The target is the DUF1651 domain-containing protein from Synechococcaceae.

Target sequence: MEEAWLQDPKAGWQVRFHKDQRTWGRETWVFVDTGKAMPDHLPLLKERYHLRRADARVLWEGLMAKGWLKTGPAWGVYAEP

Starting binder sequence: MTEAQRARIEELIPEALIALEESNARNAEKSGLSPEFSREWAAQNRRLFDKSVRIIKSKPAERQIRALEGIIEVYQ

Predicted starting complex, target first:
């Protein structure tokens, strides 16, 4: 509910989907953050997108179809940067 | 560490920072984020970059070079 994570098993990219809590109105917006695990240091964050829930769902389903796997947090509150 | 390795590392650090800054600029244009959110995201990325460089500096020179080249590649 609060957030969900996918990881590319081949290249180490990680994506975090989390709800934009500052949104008013009836539309739900989602932040989609991309980052990459690095062998010798902390993960690097590259992009953040602001998507409507429906568009975020399409992206999530597309990544799952490409073989991305559900995973735990890679950074933020649950992972020490 | 050789003098050549030291010189290469000193060259790569600013190149990696430039790559990060250019990546943040591209993201700001395509992201749908407000300017405030974009600045917050860029600041978070810069903090992680700075921490990562400090960790990298503790590694043998060969690893430092490889890691910095990897950062540049990520931010292409």
């Amino acid at each position: 509910m609060e957030e969900a994570w996918l990881q590319d098993p081949k290249a180490g990219w990680q994506v975090r989907f989390h709800k934009d809590q500052r949104t008013w109105g009836r539309e739900t917006w989602v932040f989609v953050d991309t980052g990459k695990a690095m062998p010798d240091h902390l993960p690097l964050l590259k992009e953040r997108y602001h998507l409507r829930r429906a568009d975020a769902r399409v992206l999530w389903e597309g990544l799952m179809a490409k073989g991305w796997l559900k995973t735990g947090p890679a950074w933020g509150v649950y992972a020490e940067p | 560490m050789t003098e050549a390795q030291r010189a290469r590392i000193e060259e790569l650090i600013p190149e990696a920072l430039i790559a990060l800054e250019e990546s943040n600029a591209r993201n700001a244009e395509k992201s749908g984020l407000s300017p405030e959110f974009s600045r917050e995201w860029a600041a978070q990325n810069r903090r992680l970059f700075d921490k990562s460089v400090r960790i990298i500096k503790s590694k043998p020179a060969e690893r430092q070079i490889r890691a910095l080249e990897g950062i540049i590649e990520v931010y292409q």

The effects described here are what a structure prediction model expects, not measurements, and real binding may differ.

What happens when a charged side chain facing a charged target residue becomes a greasy ring? The first candidate carries p.Lys30Phe in helix 1 of the binder. In the parent, here the starting design, Lys30 forms a salt bridge with the target's Glu47, hydrogen-bonds to Tyr49 and lies against both.

Result: Predicted affinity stays about level, so the parent is kept. Phe30 makes only slight contact with the target's Tyr49. Phenylalanine cannot replace the lost salt bridge, yet the loss hardly registers, and the contacts do not show why.

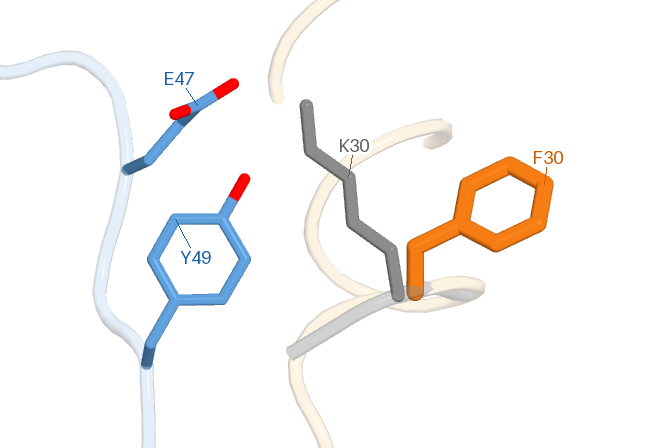
Close-up of p.Lys30Phe with the target's Glu47 and Tyr49; the old side chain is gray, the new one orange and the target's residues blue. These views use one predicted model apiece and draw its polar contacts as dashes; the text counts only contacts that most of the models share.

Can the loop after helix 1 take polar and charged side chains? This candidate combines p.Gly32Asn and p.Leu33Glu. In the parent, Gly32 makes slight contact with the target's His50, while Leu33 rests against Phe31, Arg48 and His50.

Result: The modelled interface deteriorates, and the parent stays. Asn32 has no steady target contact, and Glu33 keeps only His50. Binder residues Ser23 and Asn27 gain hydrogen bonds to the backbone of Lys46, but these do not make up the difference. Swapping a greasy side chain for a charged one probably costs packing against Phe31, though the paired mutations cannot be separated here.

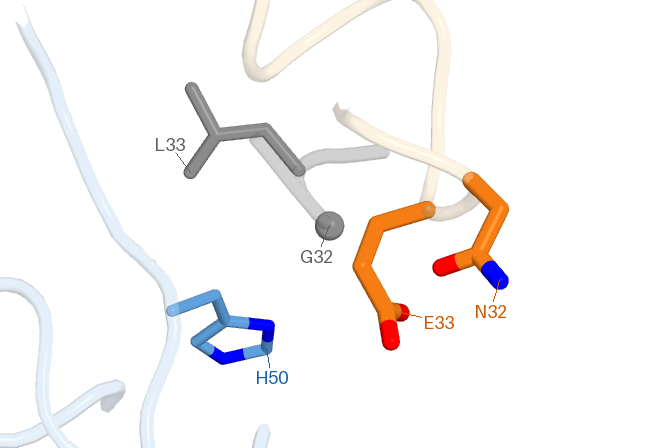
Close-up of p.Leu33Glu and p.Gly32Asn near the target's His50, with the old binder laid onto the new pose.

How much does a tryptophan matter if another aromatic ring takes its place? The mutation is p.Trp41Phe, in helix 2. The parent's Trp41 spans the target's Asp33, Leu45, Lys46, Glu47 and Arg48, and its side chain hydrogen-bonds to the backbone of Lys46.

Result: There is little change in predicted affinity, and the parent carries on. Phe41 touches the same five residues without that hydrogen bond. The likely reason is that a flat aromatic ring preserves most of the packing.

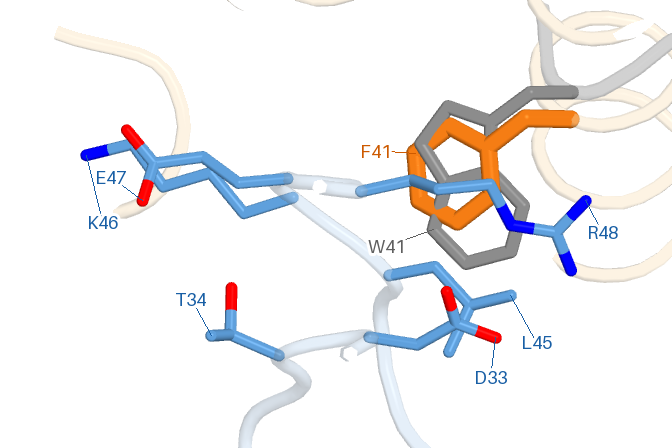
Close-up of p.Trp41Phe with the target's Asp33, Thr34, Leu45, Lys46, Glu47 and Arg48.

Does a long, positively charged side chain suit a loop position beside an acidic target residue? This candidate has p.Ser31Arg. In the parent, the backbone of Ser31 hydrogen-bonds with the backbone of the target's His50.

Result: The interface is predicted to be worse, so the mutation is dropped. Arg31 does gain a salt bridge with Glu47 and a hydrogen bond to Tyr49. However, the His50 bond disappears, Lys30 no longer lies against Tyr49, and Leu33 loses Phe31. Arginine is much larger than serine, so it may be displacing its neighbors.

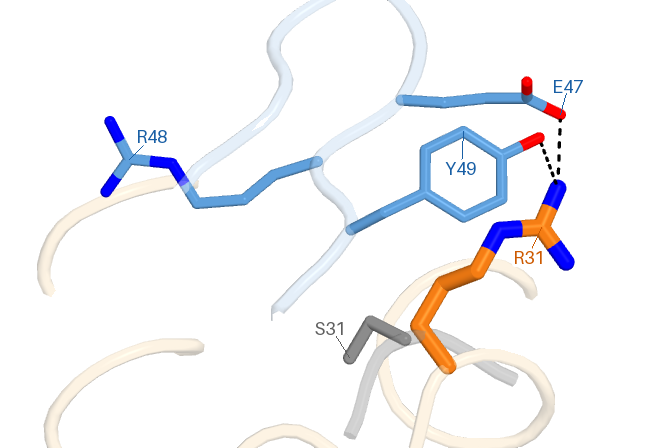
Close-up of p.Ser31Arg with the target's Glu47, Arg48 and Tyr49.

What if helix 3 trades a greasy contact for a charged one, with a new ring near the chain's end? The mutations are p.Ile71Arg and p.Gln76Phe. The parent's Ile71 sits against the target's His41 and Leu44; Gln76, in the end loop, makes slight contact with Lys46.

Result: The modelled interface deteriorates sharply, and the parent is retained. Arg71 hydrogen-bonds to His41 and still lies against Leu44, while Phe76 adds little. Elsewhere, Trp41 loses its contacts with Lys46. A charged side chain is probably a poor match for greasy Leu44, but the pair leaves the blame unassigned.

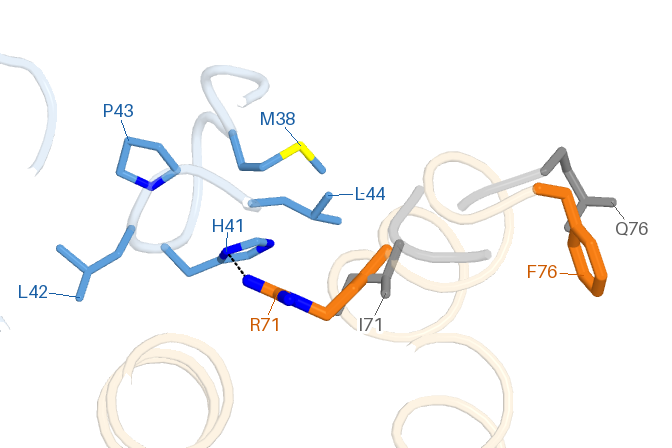
Close-up of p.Ile71Arg and p.Gln76Phe with the target's Met38, His41, Leu42, Pro43 and Leu44.

Can a neutral polar group stand in for a charge on helix 1 while helix 2 gains a charge? This candidate joins p.Lys30Gln with p.Ile55Lys. In the parent, Lys30 has its salt bridge with the target's Glu47 and its contacts with Tyr49, and Ile55 covers His41 and Leu42.

Result: Predicted affinity is essentially unchanged, and the parent remains. Gln30 hydrogen-bonds to both Glu47 and Tyr49, while Lys55 keeps His41 but not Leu42. Glutamine's polarity may offset the missing charge at position 30.

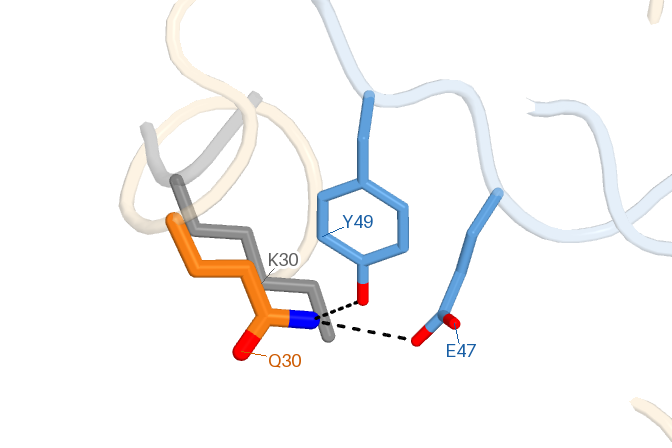
Close-up of p.Lys30Gln with the target's Glu47 and Tyr49.

Does the glycine in the loop need to stay small? The mutation is p.Gly32Arg, alone. The parent's Gly32 only grazes the target's His50.

Result: The candidate comes out about even with the parent, which is kept. Arg32 finds no steady target contact, and neighboring Ser31 loses its backbone bond with His50. The side chain probably points its charge into water, where it does little.

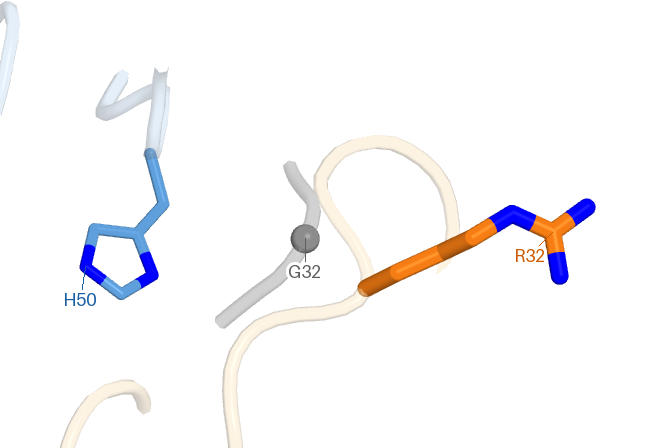
Close-up of p.Gly32Arg near the target's His50.

Should an aromatic ring beside an arginine become a polar side chain? Here the mutation is p.Phe37Gln in helix 2. The parent's Phe37 lies against the target's Arg22 and Phe31.

Result: The modelled interface improves, so p.Phe37Gln is carried forward into a new parent. Gln37 keeps Phe31 but gives up Arg22, while the side chain of Asn45 gains a hydrogen bond to the backbone of Lys46. A polar group may be more at ease near charged Arg22, although the contacts alone do not account for the gain.

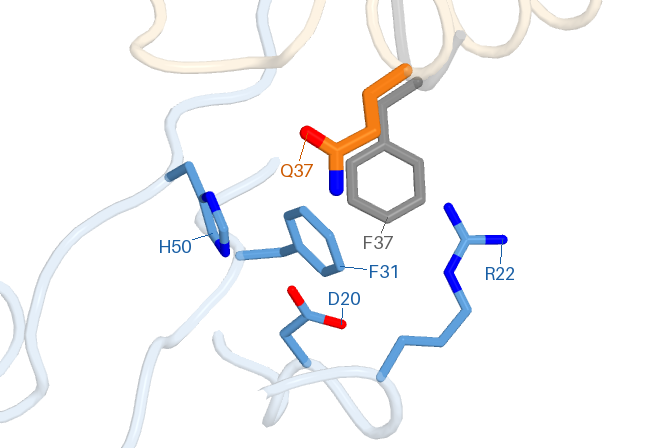
Close-up of p.Phe37Gln with the target's Asp20, Arg22, Phe31 and His50.

Would a smaller, uncharged polar side chain work at position 71? On the new parent, the candidate carries p.Ile71Asn in helix 3. Ile71 still lies against the target's His41 and Leu44.

Result: Predicted affinity decreases, and the parent stands. Asn71 hydrogen-bonds to His41 and retains Leu44, but Asn45 loses its bond to Lys46. Losing greasy surface probably costs more than the new hydrogen bond returns.

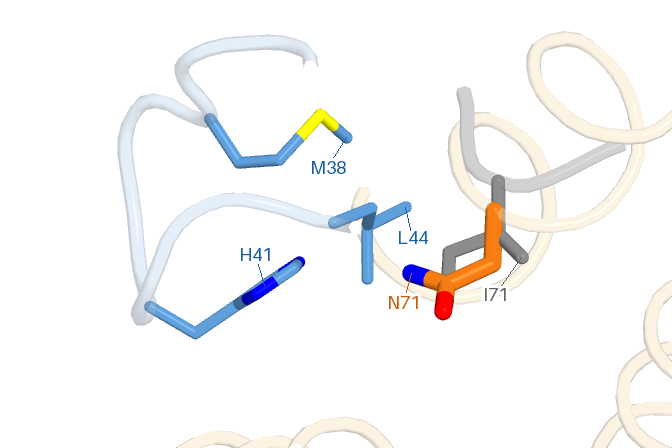
Close-up of p.Ile71Asn with the target's Met38, His41 and Leu44.

What if one positive charge replaces another while a nearby negative charge is removed? The mutations are p.Lys30Arg in helix 1 and p.Glu40Ser in helix 2. In the current parent, Lys30 pairs with the target's Glu47 and lies against Tyr49; Glu40 makes slight contact with Arg22.

Result: Neither gain nor loss stands out, and the parent is unchanged. Arg30 keeps the salt bridge but not Tyr49, and Ser40 has no steady contact. Keeping the positive charge likely preserves the pairing with Glu47.

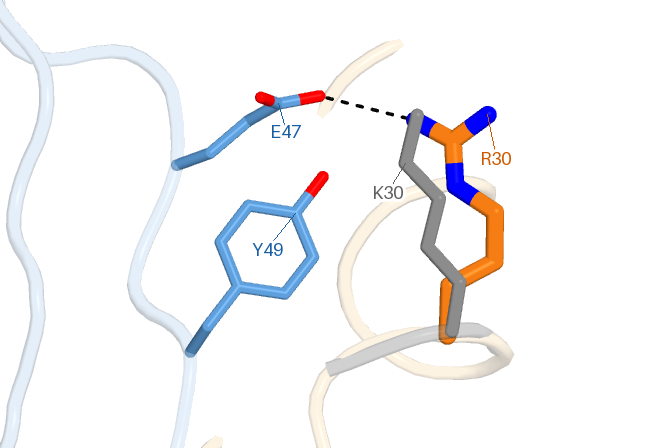
Close-up of p.Lys30Arg with the target's Glu47 and Tyr49.

Can the loop's leucine become a larger aromatic residue? This candidate has p.Leu33Tyr, along with p.Ala67Leu in helix 3. The parent's Leu33 touches the target's Phe31, Arg48 and His50, and Ala67 lightly meets His41.

Result: The interface is predicted to be far worse, and both mutations are set aside. Tyr33 keeps only His50, though Leu67 does settle against His41 and Lys59 gains a salt bridge with Asp40. Trp41 loses its contacts with Lys46. Tyrosine's bulk may fit poorly where leucine sat, but the second mutation clouds the reading.

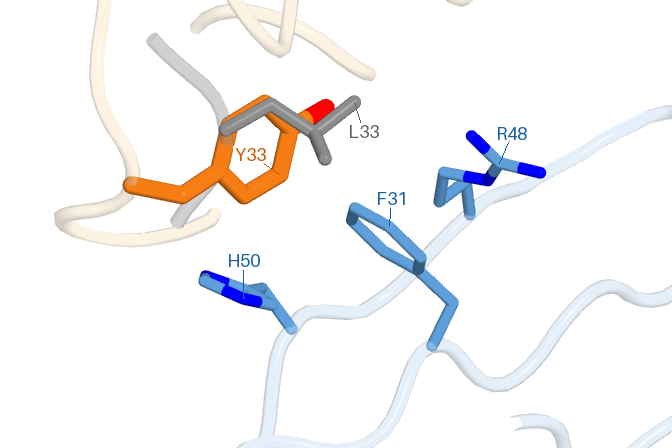
Close-up of p.Leu33Tyr with the target's Phe31, Arg48 and His50.

What follows when two helix 2 positions swap character, one turning greasy and the other charged? The mutations are p.Asn45Leu and p.Leu48Arg. The parent's Asn45 side chain hydrogen-bonds to the backbone of the target's Leu45 and Lys46 and lies against that Leu45, which Leu48 also touches.

Result: Predicted affinity increases, and both mutations pass into a new parent. The binder's Leu45 covers the target's Leu45 and Lys46. Arg48 forms a salt bridge with Glu80, hydrogen-bonds to the backbone of Pro43, and touches Leu42 and Leu45. Trp41 loses its contacts with Lys46. Opposite charges at Arg48 and Glu80 probably help, but the two mutations' shares are unknown.

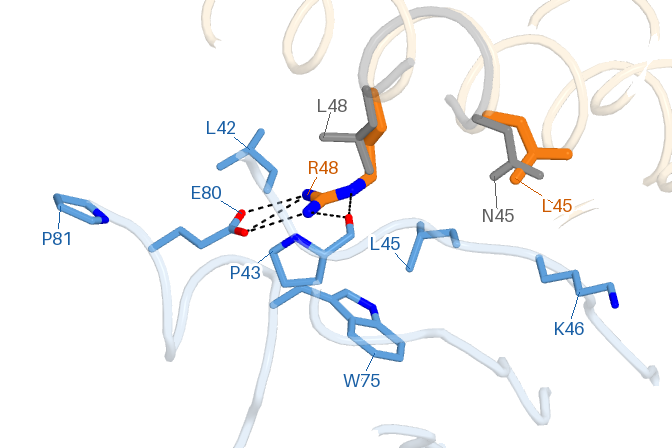
Close-up of p.Leu48Arg and p.Asn45Leu with the target's Leu42, Pro43, Leu45, Lys46, Trp75, Glu80 and Pro81.

Does a slightly longer amide reach further from helix 1? The mutation is p.Asn27Gln, on the updated parent. Asn27 lies against the target's Glu47, and its side chain hydrogen-bonds to the backbone of Arg48.

Result: The prediction barely moves, and the parent is kept. Gln27 retains both interactions and adds Tyr49, while Lys30 loses its salt bridge with Glu47. The shared amide chemistry probably explains what is retained.

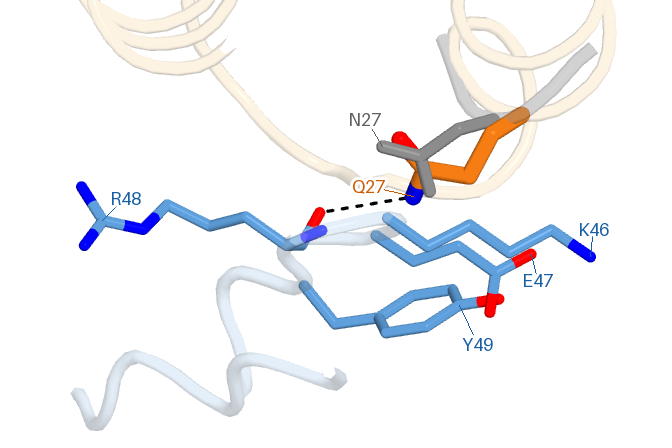
Close-up of p.Asn27Gln with the target's Lys46, Glu47, Arg48 and Tyr49.

Can two sparse positions be filled at once? The candidate pairs p.Gly32His in the loop with p.Ala67Leu in helix 3. In the parent, they make slight contact with the target's His50 and His41, respectively.

Result: Predicted affinity holds steady, and the parent continues. His32 and Leu67 now lie against those same histidines, and Lys59 gains a salt bridge with Asp40. Ser52 and Ile71, however, lose packing against His41. The larger side chains may simply exchange one set of contacts for another.

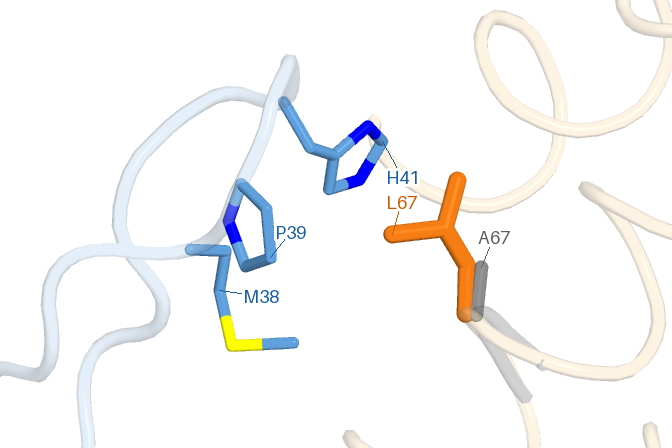
Close-up of p.Ala67Leu with the target's Met38, Pro39 and His41.

Is there value in placing a long greasy side chain where helix 3 has a glycine? The mutation is p.Gly70Met. Gly70 makes only slight contact with the target's Met38.

Result: The modelled interface is neither clearly better nor clearly worse, so the parent stays. Met70 covers Met38 and Pro39, but Ile71 loses His41 and Val74 loses Met38. Added greasy surface here probably replaces existing packing.

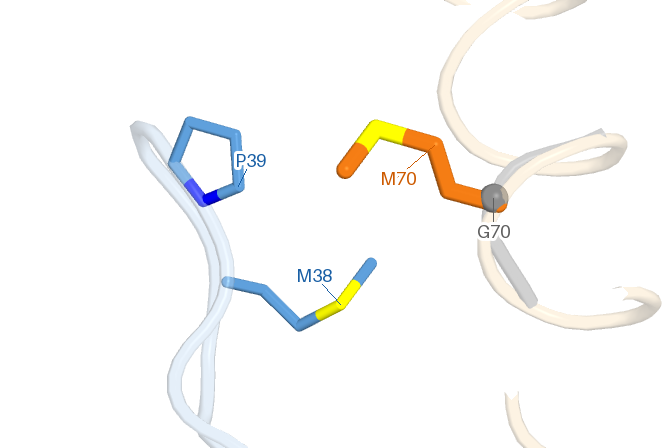
Close-up of p.Gly70Met with the target's Met38 and Pro39.

Would the largest aromatic side chain serve the loop, with a greasy residue added on helix 2? The mutations are p.Leu33Trp and p.Gln44Val. In this parent, Leu33 lies against the target's Phe31 and Arg48, and Gln44 against Leu45.

Result: The interface is predicted to deteriorate, and the parent is retained. Trp33 keeps Arg48 but loses Phe31, and Val44 has no steady contact. The Ser31 bond with His50 also goes. Tryptophan may be too bulky here, though Val44 could share the blame.

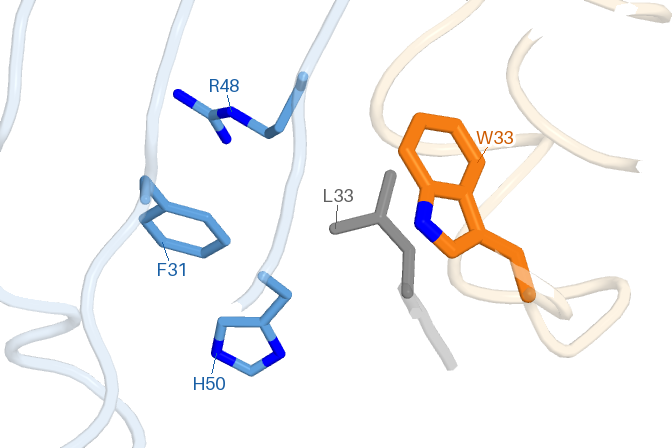
Close-up of p.Leu33Trp with the target's Phe31, Arg48 and His50.

What does a little more greasy bulk do near the end of helix 3? The mutation is p.Val74Ile. Val74 lies against the target's Met38 and Leu44, and its backbone hydrogen-bonds to Lys46.

Result: Predicted affinity is much the same, and the parent remains. Ile74 keeps Met38 and the backbone bond, gains Trp13 and Lys36, and loses Leu44. The similar size and greasiness of the two residues probably explain the small effect.

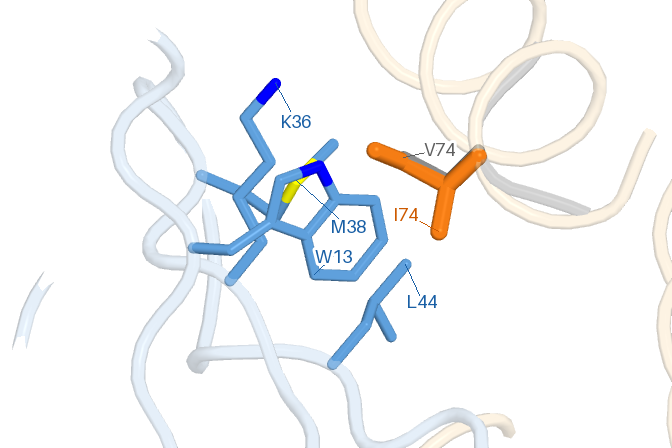
Close-up of p.Val74Ile with the target's Trp13, Lys36, Met38 and Leu44.

Can helix 1 use an aromatic ring beside an arginine? The candidate combines p.Asn27Tyr and p.Lys30Arg. In the parent, Asn27 lies against the target's Glu47 and bonds to the backbone of Arg48, while Lys30 pairs with Glu47 and touches Tyr49.

Result: The candidate matches the parent closely and does not replace it. Tyr27 covers Glu47, Arg48 and Tyr49 and keeps the backbone bond, but Arg30 only grazes Tyr49. The larger ring's added contact may be balanced by the lost salt bridge.

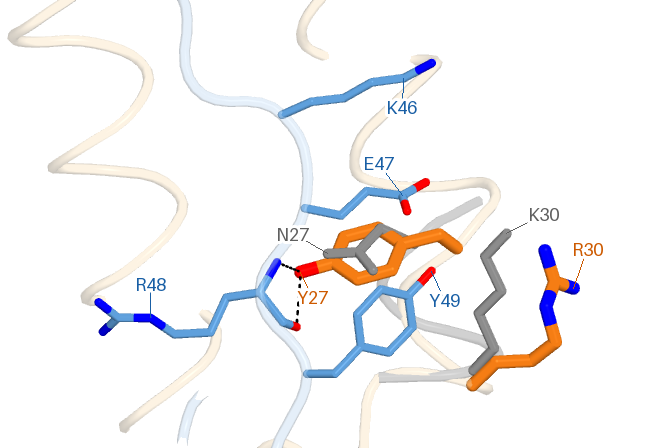
Close-up of p.Asn27Tyr and p.Lys30Arg with the target's Lys46, Glu47, Arg48 and Tyr49.

The overall best is therefore the parent carrying p.Phe37Gln, p.Asn45Leu and p.Leu48Arg. Its modelled interface is far better than that of the starting design.

Final binder sequence: MTEAQRARIEELIPEALIALEESNARNAEKSGLSPEQSREWAAQLRRRFDKSVRIIKSKPAERQIRALEGIIEVYQ

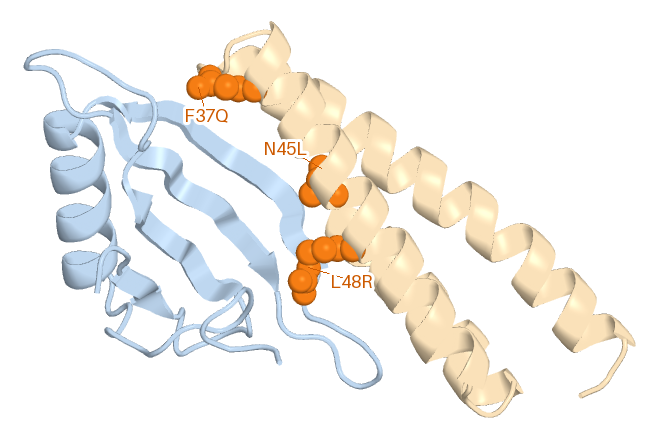
The whole final complex, with the target in pale blue, the binder in pale orange and the side chains that differ from the start as orange spheres.

What does this target want from a binder? The predictions favor a helix 2 that mixes chemistries: polar glutamine at 37 near Phe31 and Arg22, an aromatic residue at 41 across the strand from Leu45 to Arg48, and the pair of leucine at 45 and arginine at 48, the latter facing Glu80. That pair is tested only together. In helix 3, position 71 favors greasy isoleucine against His41 and Leu44: asparagine alone does worse, and arginine fares badly in company with another mutation.

In the loop, leucine at 33 looks worth keeping. Glutamate, tyrosine and tryptophan all accompany losses, though never alone. Serine at 31 is preferred to arginine, whose new salt bridge does not rescue the prediction. Positions 27 and 30 are tolerant, and extra bulk at 70 or 74 brings no clear gain. The broader caution is to avoid judging a mutation by its new contacts alone, since here they often come with losses nearby.